# Shaping a Minibinder for UPF0102 Protein BRD37_03100

A surface that mixes exposed hydrocarbon with charged groups poses a chemical problem: a binder must cover the former without leaving the latter short of water or hydrogen-bond partners. This site on UPF0102 protein BRD37_03100, from the Bacteroidota/Chlorobiota group, sets leucines and a phenylalanine among arginines, acidic residues and loop backbone.

Target sequence: MSEANERPPNERAQASGRTPKTGERGEDVAAAYLEENGWRVLDRNYRFERAELDLVCFEPAEHSEEGGVIVIVEVKARTGLGFGRPEEAVTPEKQRHVTRAATAYLHERRLENARIRFDVVSVLLGDERAPQVEHFRDAFEATG

Starting minibinder, 63 residues: RVRRFRNGEKDVEEMIDIFRQLYYGSPNRSKEELFEMLEEWRDRYSDSEFERMKSAIEEFPEQ

Computed backbone of the complex, before any changes:
């Protein structure tokens, strides 16, 4: 049986504005950016109920006794075609869903006592230019 | 350029450092809690990688 395993759609769709791979390319860029800054990506695309955490990261502290921070990173990717989605801010509804998913993640991974923060990383993808990354630390507080 | 090639040994050392920071960053955290956390990542590592992380945690000085 031929699998519906299809790679090709992603590569073929890159020529037409927003593609199925724009979000995946954005996540890869964001993850690499954060790792080059010394962070560790612990998980990607964690789902709880109807919410999804794009990246779950650990930001180490300079001194071990301070302890690092678990950082939930929402990745917003867009292309340079002028058709970006206006998702600059995380809406209150999204904040609640992300907070609930983060709580579930911490419980599932036995990280309930870890410090947590919510960041946004914006990625502007270009065809011939290096991606442009903006990192918005502490973009919102946990609701609850 | 996107993905860095990740050597399993570097990945293990990074995780050990994370466990170290979690251990020392909370004076009430026990090694047993770290082992429970490590079990949640078991499927991501080979048996030898897992044993290496476990041994490293066992060697952390007691709090």
């Amino acid at each position: 049986m031929s699998e519906a395993n299809e790679r090709p759609p992603n590569e073929r769709a890159q020529a037409s504005g927003r593609t199925p791979k724009t979000g995946e390319r954005g996540e890869d860029v964001a993850a690499a950016y954060l790792e080059e800054n010394g962070w560790r990506v612990l998980d990607r695309n964690y789902r709880f109920e109807r919410a999804e955490l794009d990246l779950v990261c650990f930001e180490p502290a300079e001194h071990s006794e301070e302890g690092g921070v678990i950082v939930i990173v929402e990745v917003k990717a867009r292309t340079g075609l002028g058709f970006g989605r206006p998702e600059e801010a995380v809406t209150p509804e999204k904040q609640r869903h992300v907070t609930r998913a983060a709580t579930a993640y911490l419980h599932e991974r036995r990280l309930e006592n870890a410090r947590i923060r919510f960041d946004v990383v914006s990625v502007l993808l270009g065809d011939e230019r290096a991606p442009q990354v903006e990192h918005f630390r502490d973009a919102f507080e946990a609701t609850g | 350029r996107v993905r860095r090639f990740r050597n399993g040994e570097k990945d293990v050392e990074e995780m050990i450092d994370i466990f170290r920071q979690l251990y020392y960053g909370s004076p009430n955290r026990s090694k047993e809690e770290l082992f429970e956390m490590l079990e949640e990542w078991r499927d991501r590592y080979s048996d030898s990688e897992f044993e290496r992380m476990k041994s490293a945690i066992e060697e952390f000085p007691e709090q």

All structures and outcomes here are computational predictions, not measurements. Replacements are made in the binder, each time on the best design so far.

## 1. R20K/M37Q

R20, in binder helix 1, grazes target S64, while M37, in helix 2, rests against target L111. As modeled, the pair appears to impair binding. No reliable pose emerges, so lost nonpolar packing at position 37 is only a possible cause.

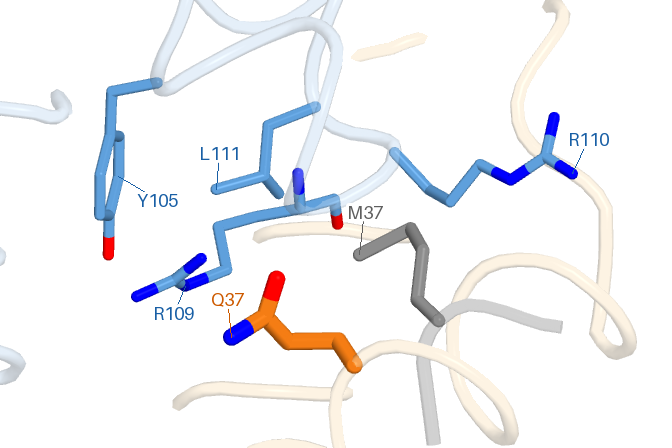
M37Q near target Y105 and R109–L111, with the old side chain gray, the new orange and target residues blue. Only one of the repeated predictions is pictured each time, with dashes for its possible hydrogen bonds; the discussion ignores those that don't recur across predictions.

## 2. L22Q/Y24E

Binder L22 lies against target F58 and L111, and Y24 brushes target S64 and E65. Predicted affinity is reduced. In a different pose, Q22 leaves target F58 and hydrogen-bonds to target R110, E112 and N113, while E24 has no stable partner. The new bonds may not repay the lost hydrophobic contact.

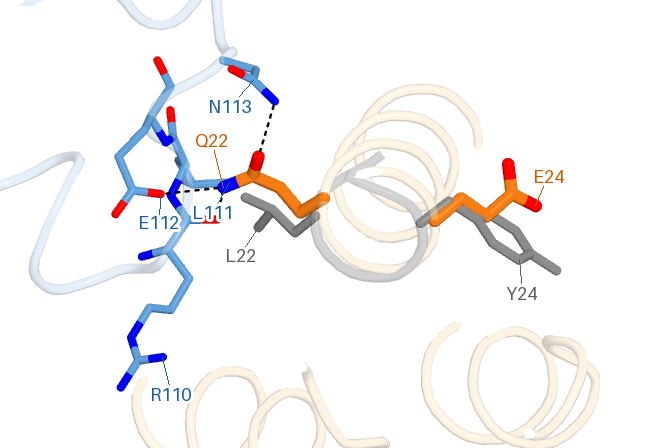
L22Q/Y24E near target R110–N113, with the old binder superimposed on the new pose.

## 3. E40S

Binder E40, in helix 2, leans on target R109. The variant is predicted to bind far more strongly than the starting design, and E40S is carried forward. S40 keeps the contact and adds a hydrogen bond to that arginine through its own backbone. The glutamate forms no salt bridge here, and a smaller residue probably allows a closer approach.

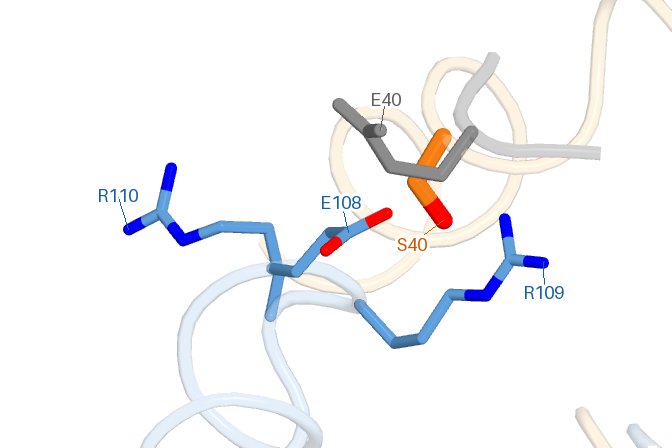
E40S beside target E108, R109 and R110.

## 4. D17Q/L22N

In helix 1, D17 has no lasting contact, whereas L22 adjoins target L111. The prediction makes this pair a heavy loser, with no dependable pose. Placing a polar amide against hydrocarbon at position 22 is a plausible cause, though neither replacement is tested alone.

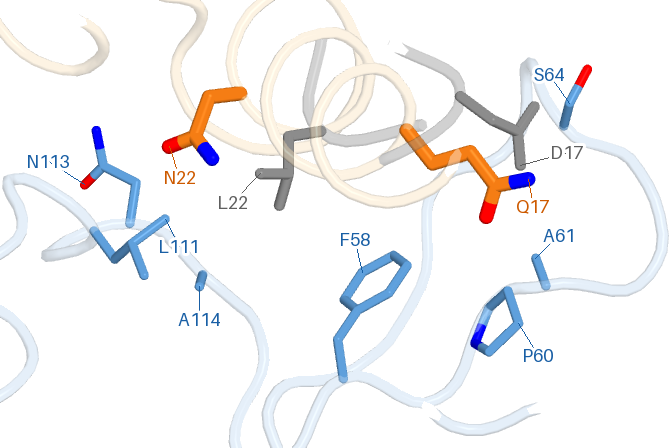
D17Q/L22N with target residues including F58, S64 and L111.

## 5. R3K/E14A

Binder loop residue R3 skims target E3, and E14 in helix 1 forms a salt bridge with target R40. In the model, these replacements appear to weaken binding. K3 has no steady partner, A14 merely touches target R40, and binder M15 loses contact with that arginine. The missing charge pair may outweigh new contacts with target G67, E112 and N113.

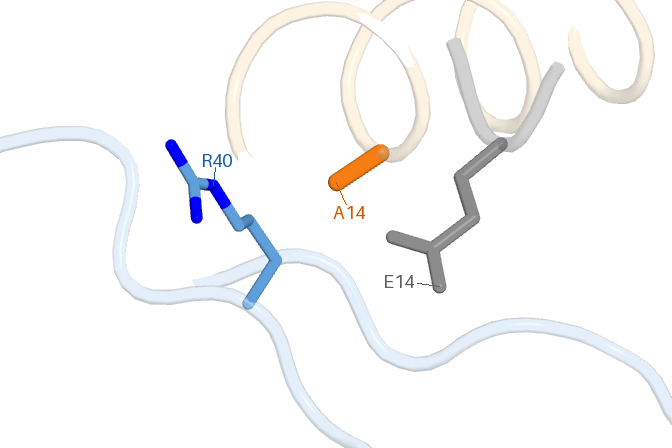
E14A beside target R40.

## 6. R3I/F5Y

In the binder's opening loop, R3 only grazes target E3, and F5 has no consistent partner. Computed affinity is essentially unchanged, and the pair is not kept. Neither new side chain steadily engages the target, which probably explains the tolerance.

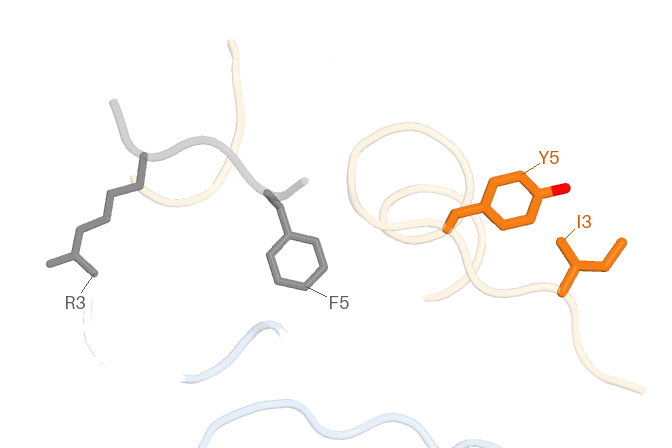
R3I/F5Y, with the old binder superimposed on the new pose.

## 7. Q21H/M37I

Binder Q21 nestles against target F58, P60, A61 and S64, hydrogen-bonding to the target backbone at A61 and G68. Binder M37 meets target R110 and L111. This variant is predicted to bind more strongly than the best design so far, and both replacements are retained.

H21 keeps the bond to target A61, loses that to G68 and gains packing against G67. I37 keeps the methionine's partners, and binder Y24 now rests on target E65. Less flexible side chains may fit at a lower entropic cost, but the credit cannot be divided.

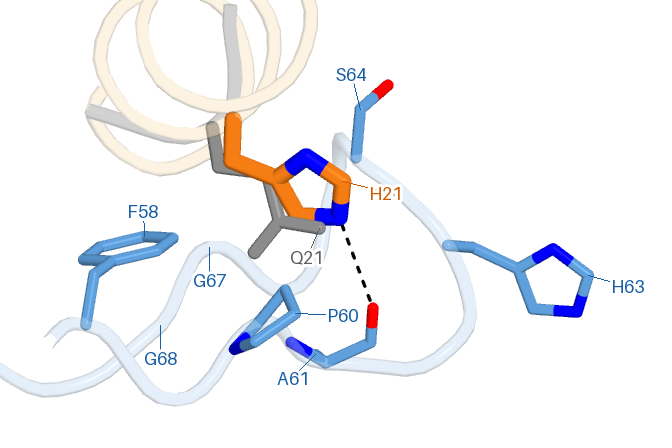
Q21H among target F58, P60, A61, S64, G67 and G68.

## 8. H21F

Binder H21 contacts target F58, P60, A61, S64 and G67, with a hydrogen bond to the A61 backbone. Phenylalanine is a predicted loser by a wide margin, yielding no trustworthy pose. Its ring cannot supply that hydrogen bond and may be too bulky, which suggests that aromatic character alone is insufficient.

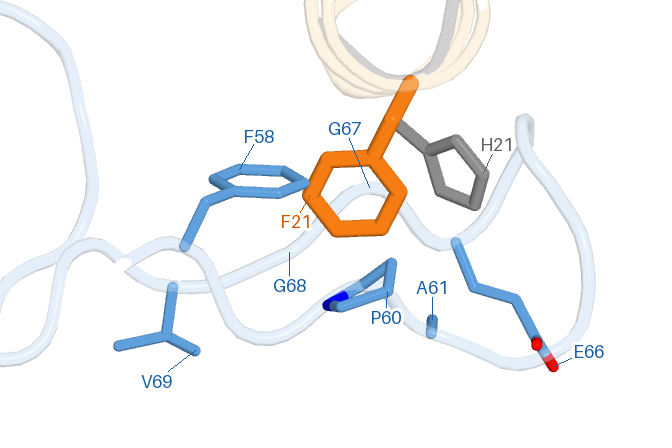
H21F superimposed on the earlier pose, near target F58, P60, A61 and G67.

## 9. I18V/W41F

I18, in helix 1, touches target R40 and F58, while W41, in helix 2, spans target L42 and R109. Modeled together, the replacements appear to enhance binding, and both are carried forward. The smaller residues keep the same partners. Binder S40 gains a hydrogen bond to the target R109 backbone, and binder Y45 one to target R40. Trimming may let the helices settle better, although target R40 loses contact with binder M15 and nears the like charge of binder R44.

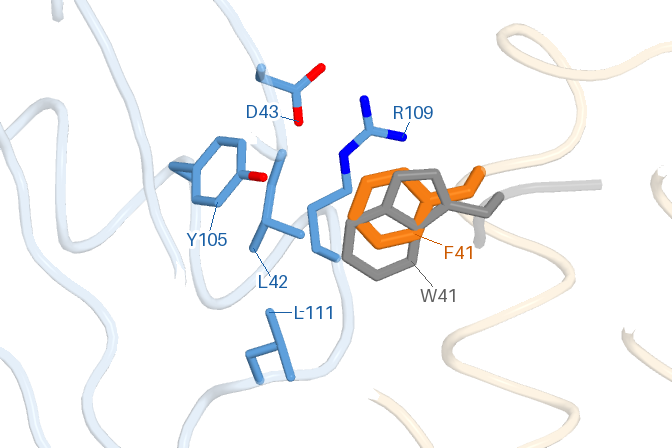
W41F among target L42, D43, Y105, R109 and L111.

## 10. F5Y/R44Q

Binder F5 has no regular partner. Binder R44 bonds to the target L42 backbone and forms a salt bridge with target D43, but lies near target R40 and R109. Predicted affinity stays about level, and the pair is set aside. In a shifted pose, Q44 hydrogen-bonds to target D43. Relief from repulsion may offset the lost salt bridge.

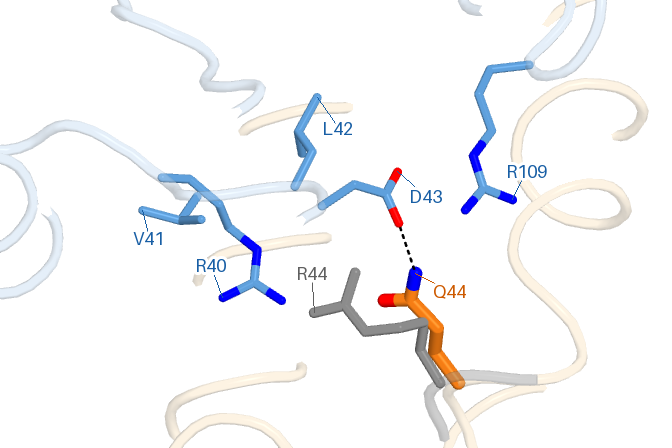
R44Q near target R40, L42, D43 and R109.

## 11. R4Y/F41M

Binder loop residue R4 makes no stable contact, while F41 bridges target L42 and R109. The modeled variant seems to bind far less strongly than the best design so far. Y4 stays unengaged, M41 retains only target R109, and the pose shifts, losing the hydrogen bonds gained in design 9. An aromatic ring probably braces helix 2 better than a flexible chain.

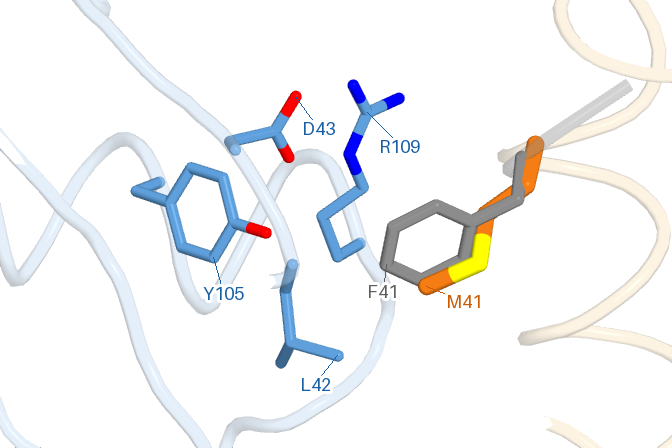
F41M near target L42, D43, Y105 and R109.

## 12. R3D/L22S

Binder R3 now rests on target P8, and L22 on target L111. The calculation marks this pair as a major loser. Neither new residue holds a contact. The shifted pose also breaks binder E14's salt bridge, S40's bond to the target R109 backbone and F41's contact with target L42. Serine is probably too small and polar to replace leucine, though R3D may contribute.

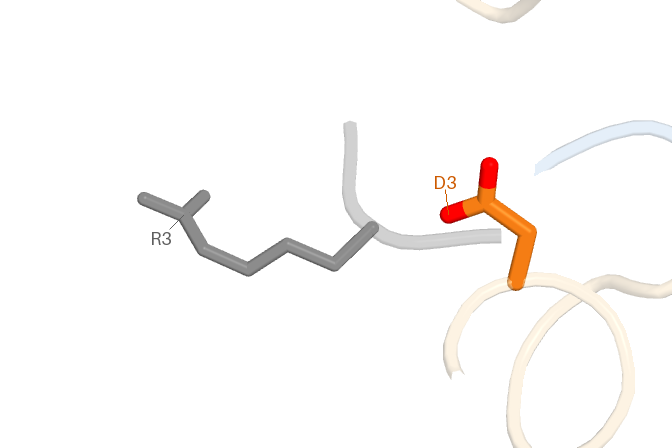
R3D, with the old binder superimposed on the new pose.

## 13. D17E

Binder D17, in helix 1, has no persistent target partner. The modeled replacement appears to leave binding unaffected and is not adopted. E17 is likewise unengaged, so lengthening the acid presumably changes little.

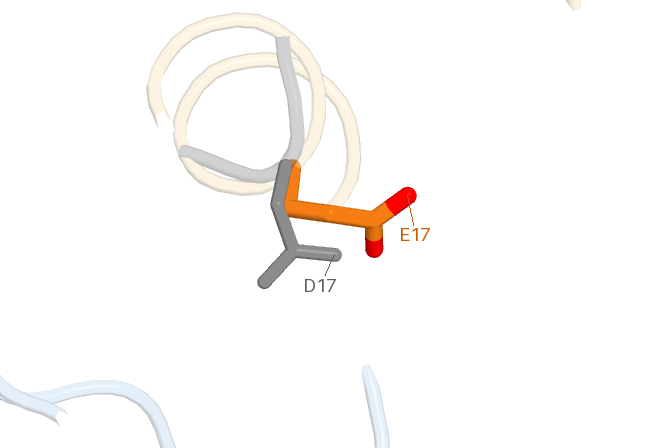
D17E on the binder.

## 14. Y24K/R44Q

Binder Y24 lies against target S64 and E65, while R44 bonds to target L42 and D43 near the target's arginines. Expected affinity is roughly unchanged, and neither replacement is kept. K24 adds a hydrogen bond to target S64 and a salt bridge with E65, and Q44 hydrogen-bonds to target D43 and the L42 backbone. These gains may be canceled by losing R44's salt bridge and, as the pose shifts, binder S40's bond to the target R109 backbone.

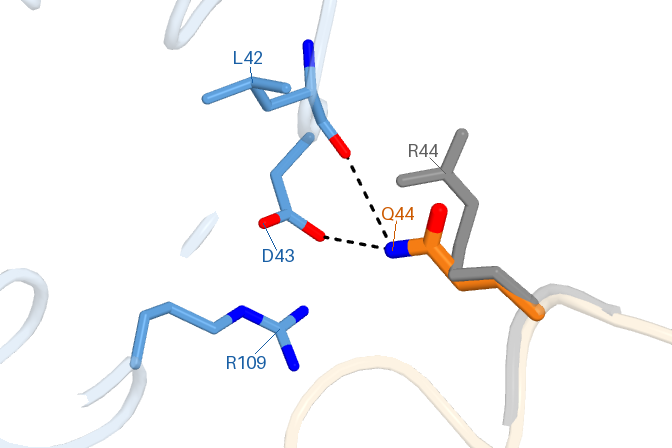
R44Q near target L42, D43 and R109, with the old binder superimposed on the new pose.

## 15. L22W/I37A

Binder L22 and I37 both contact target L111, and I37 also meets target R110. The variant is predicted to bind about as strongly as the best design so far, which stands. In a shifted pose, W22 reaches target L111 and A114, A37 scarcely meets the surface, and binder E36 touches target R110. Added bulk at one position may compensate for its removal at the other.

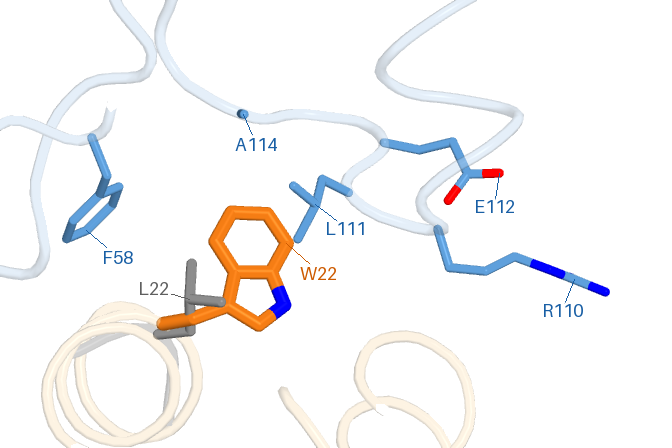
L22W near target F58, L111 and A114.

## 16. R20M/H21N

Binder R20 leans on target S64. Binder H21 contacts target F58, P60, S64 and G67 and bonds to the A61 backbone. This pair is a substantial loser for predicted binding. M20 disengages and N21 keeps only target F58 and P60, although binder E36 gains contact with target R110. Asparagine may be too short to make the backbone bond available to glutamine and histidine, but its effect is not isolated.

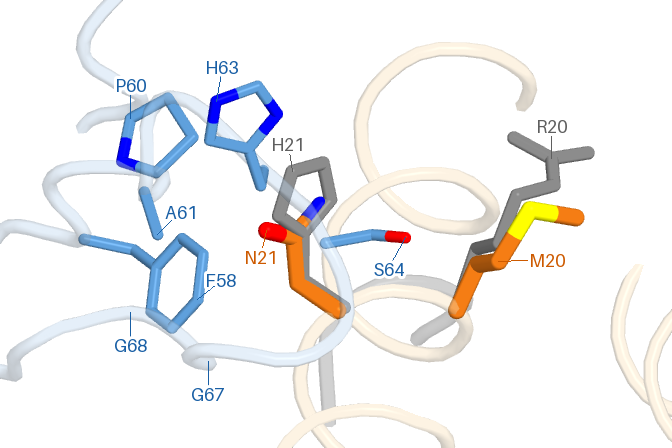
R20M/H21N near target F58, P60, A61, S64 and G67.

## What the target wants

The best overall is design 9, which carries I18V/Q21H/M37I/E40S/W41F and is predicted to bind far better than the starting design.

Final sequence: RVRRFRNGEKDVEEMIDVFRHLYYGSPNRSKEELFEILESFRDRYSDSEFERMKSAIEEFPEQ

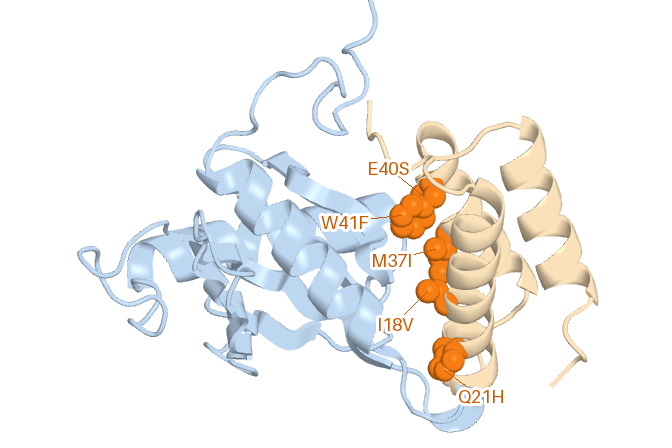
The final complex, with the target pale blue, the binder pale orange and side chains that differ from the start as orange spheres.

The predictions favor a compact nonpolar center: binder V18 against target R40 and F58, hydrophobic residues at 22 and 37 around target L111, and an aromatic ring at 41 spanning target L42 and R109. Around it they favor histidine at 21, bonded to the target A61 backbone, a small serine at 40 beside target R109, and acids at 11 and 14 paired with target R40. Binder position 44 accepts arginine or glutamine opposite target D43.

Conservative replacements at binder positions 5 and 17 offer no predicted gain. The models disfavor phenylalanine at 21 and, on the less direct evidence of paired replacements, polar residues at 22, glutamine at 37, asparagine at 21, methionine at 41 and loss of the acid at 14.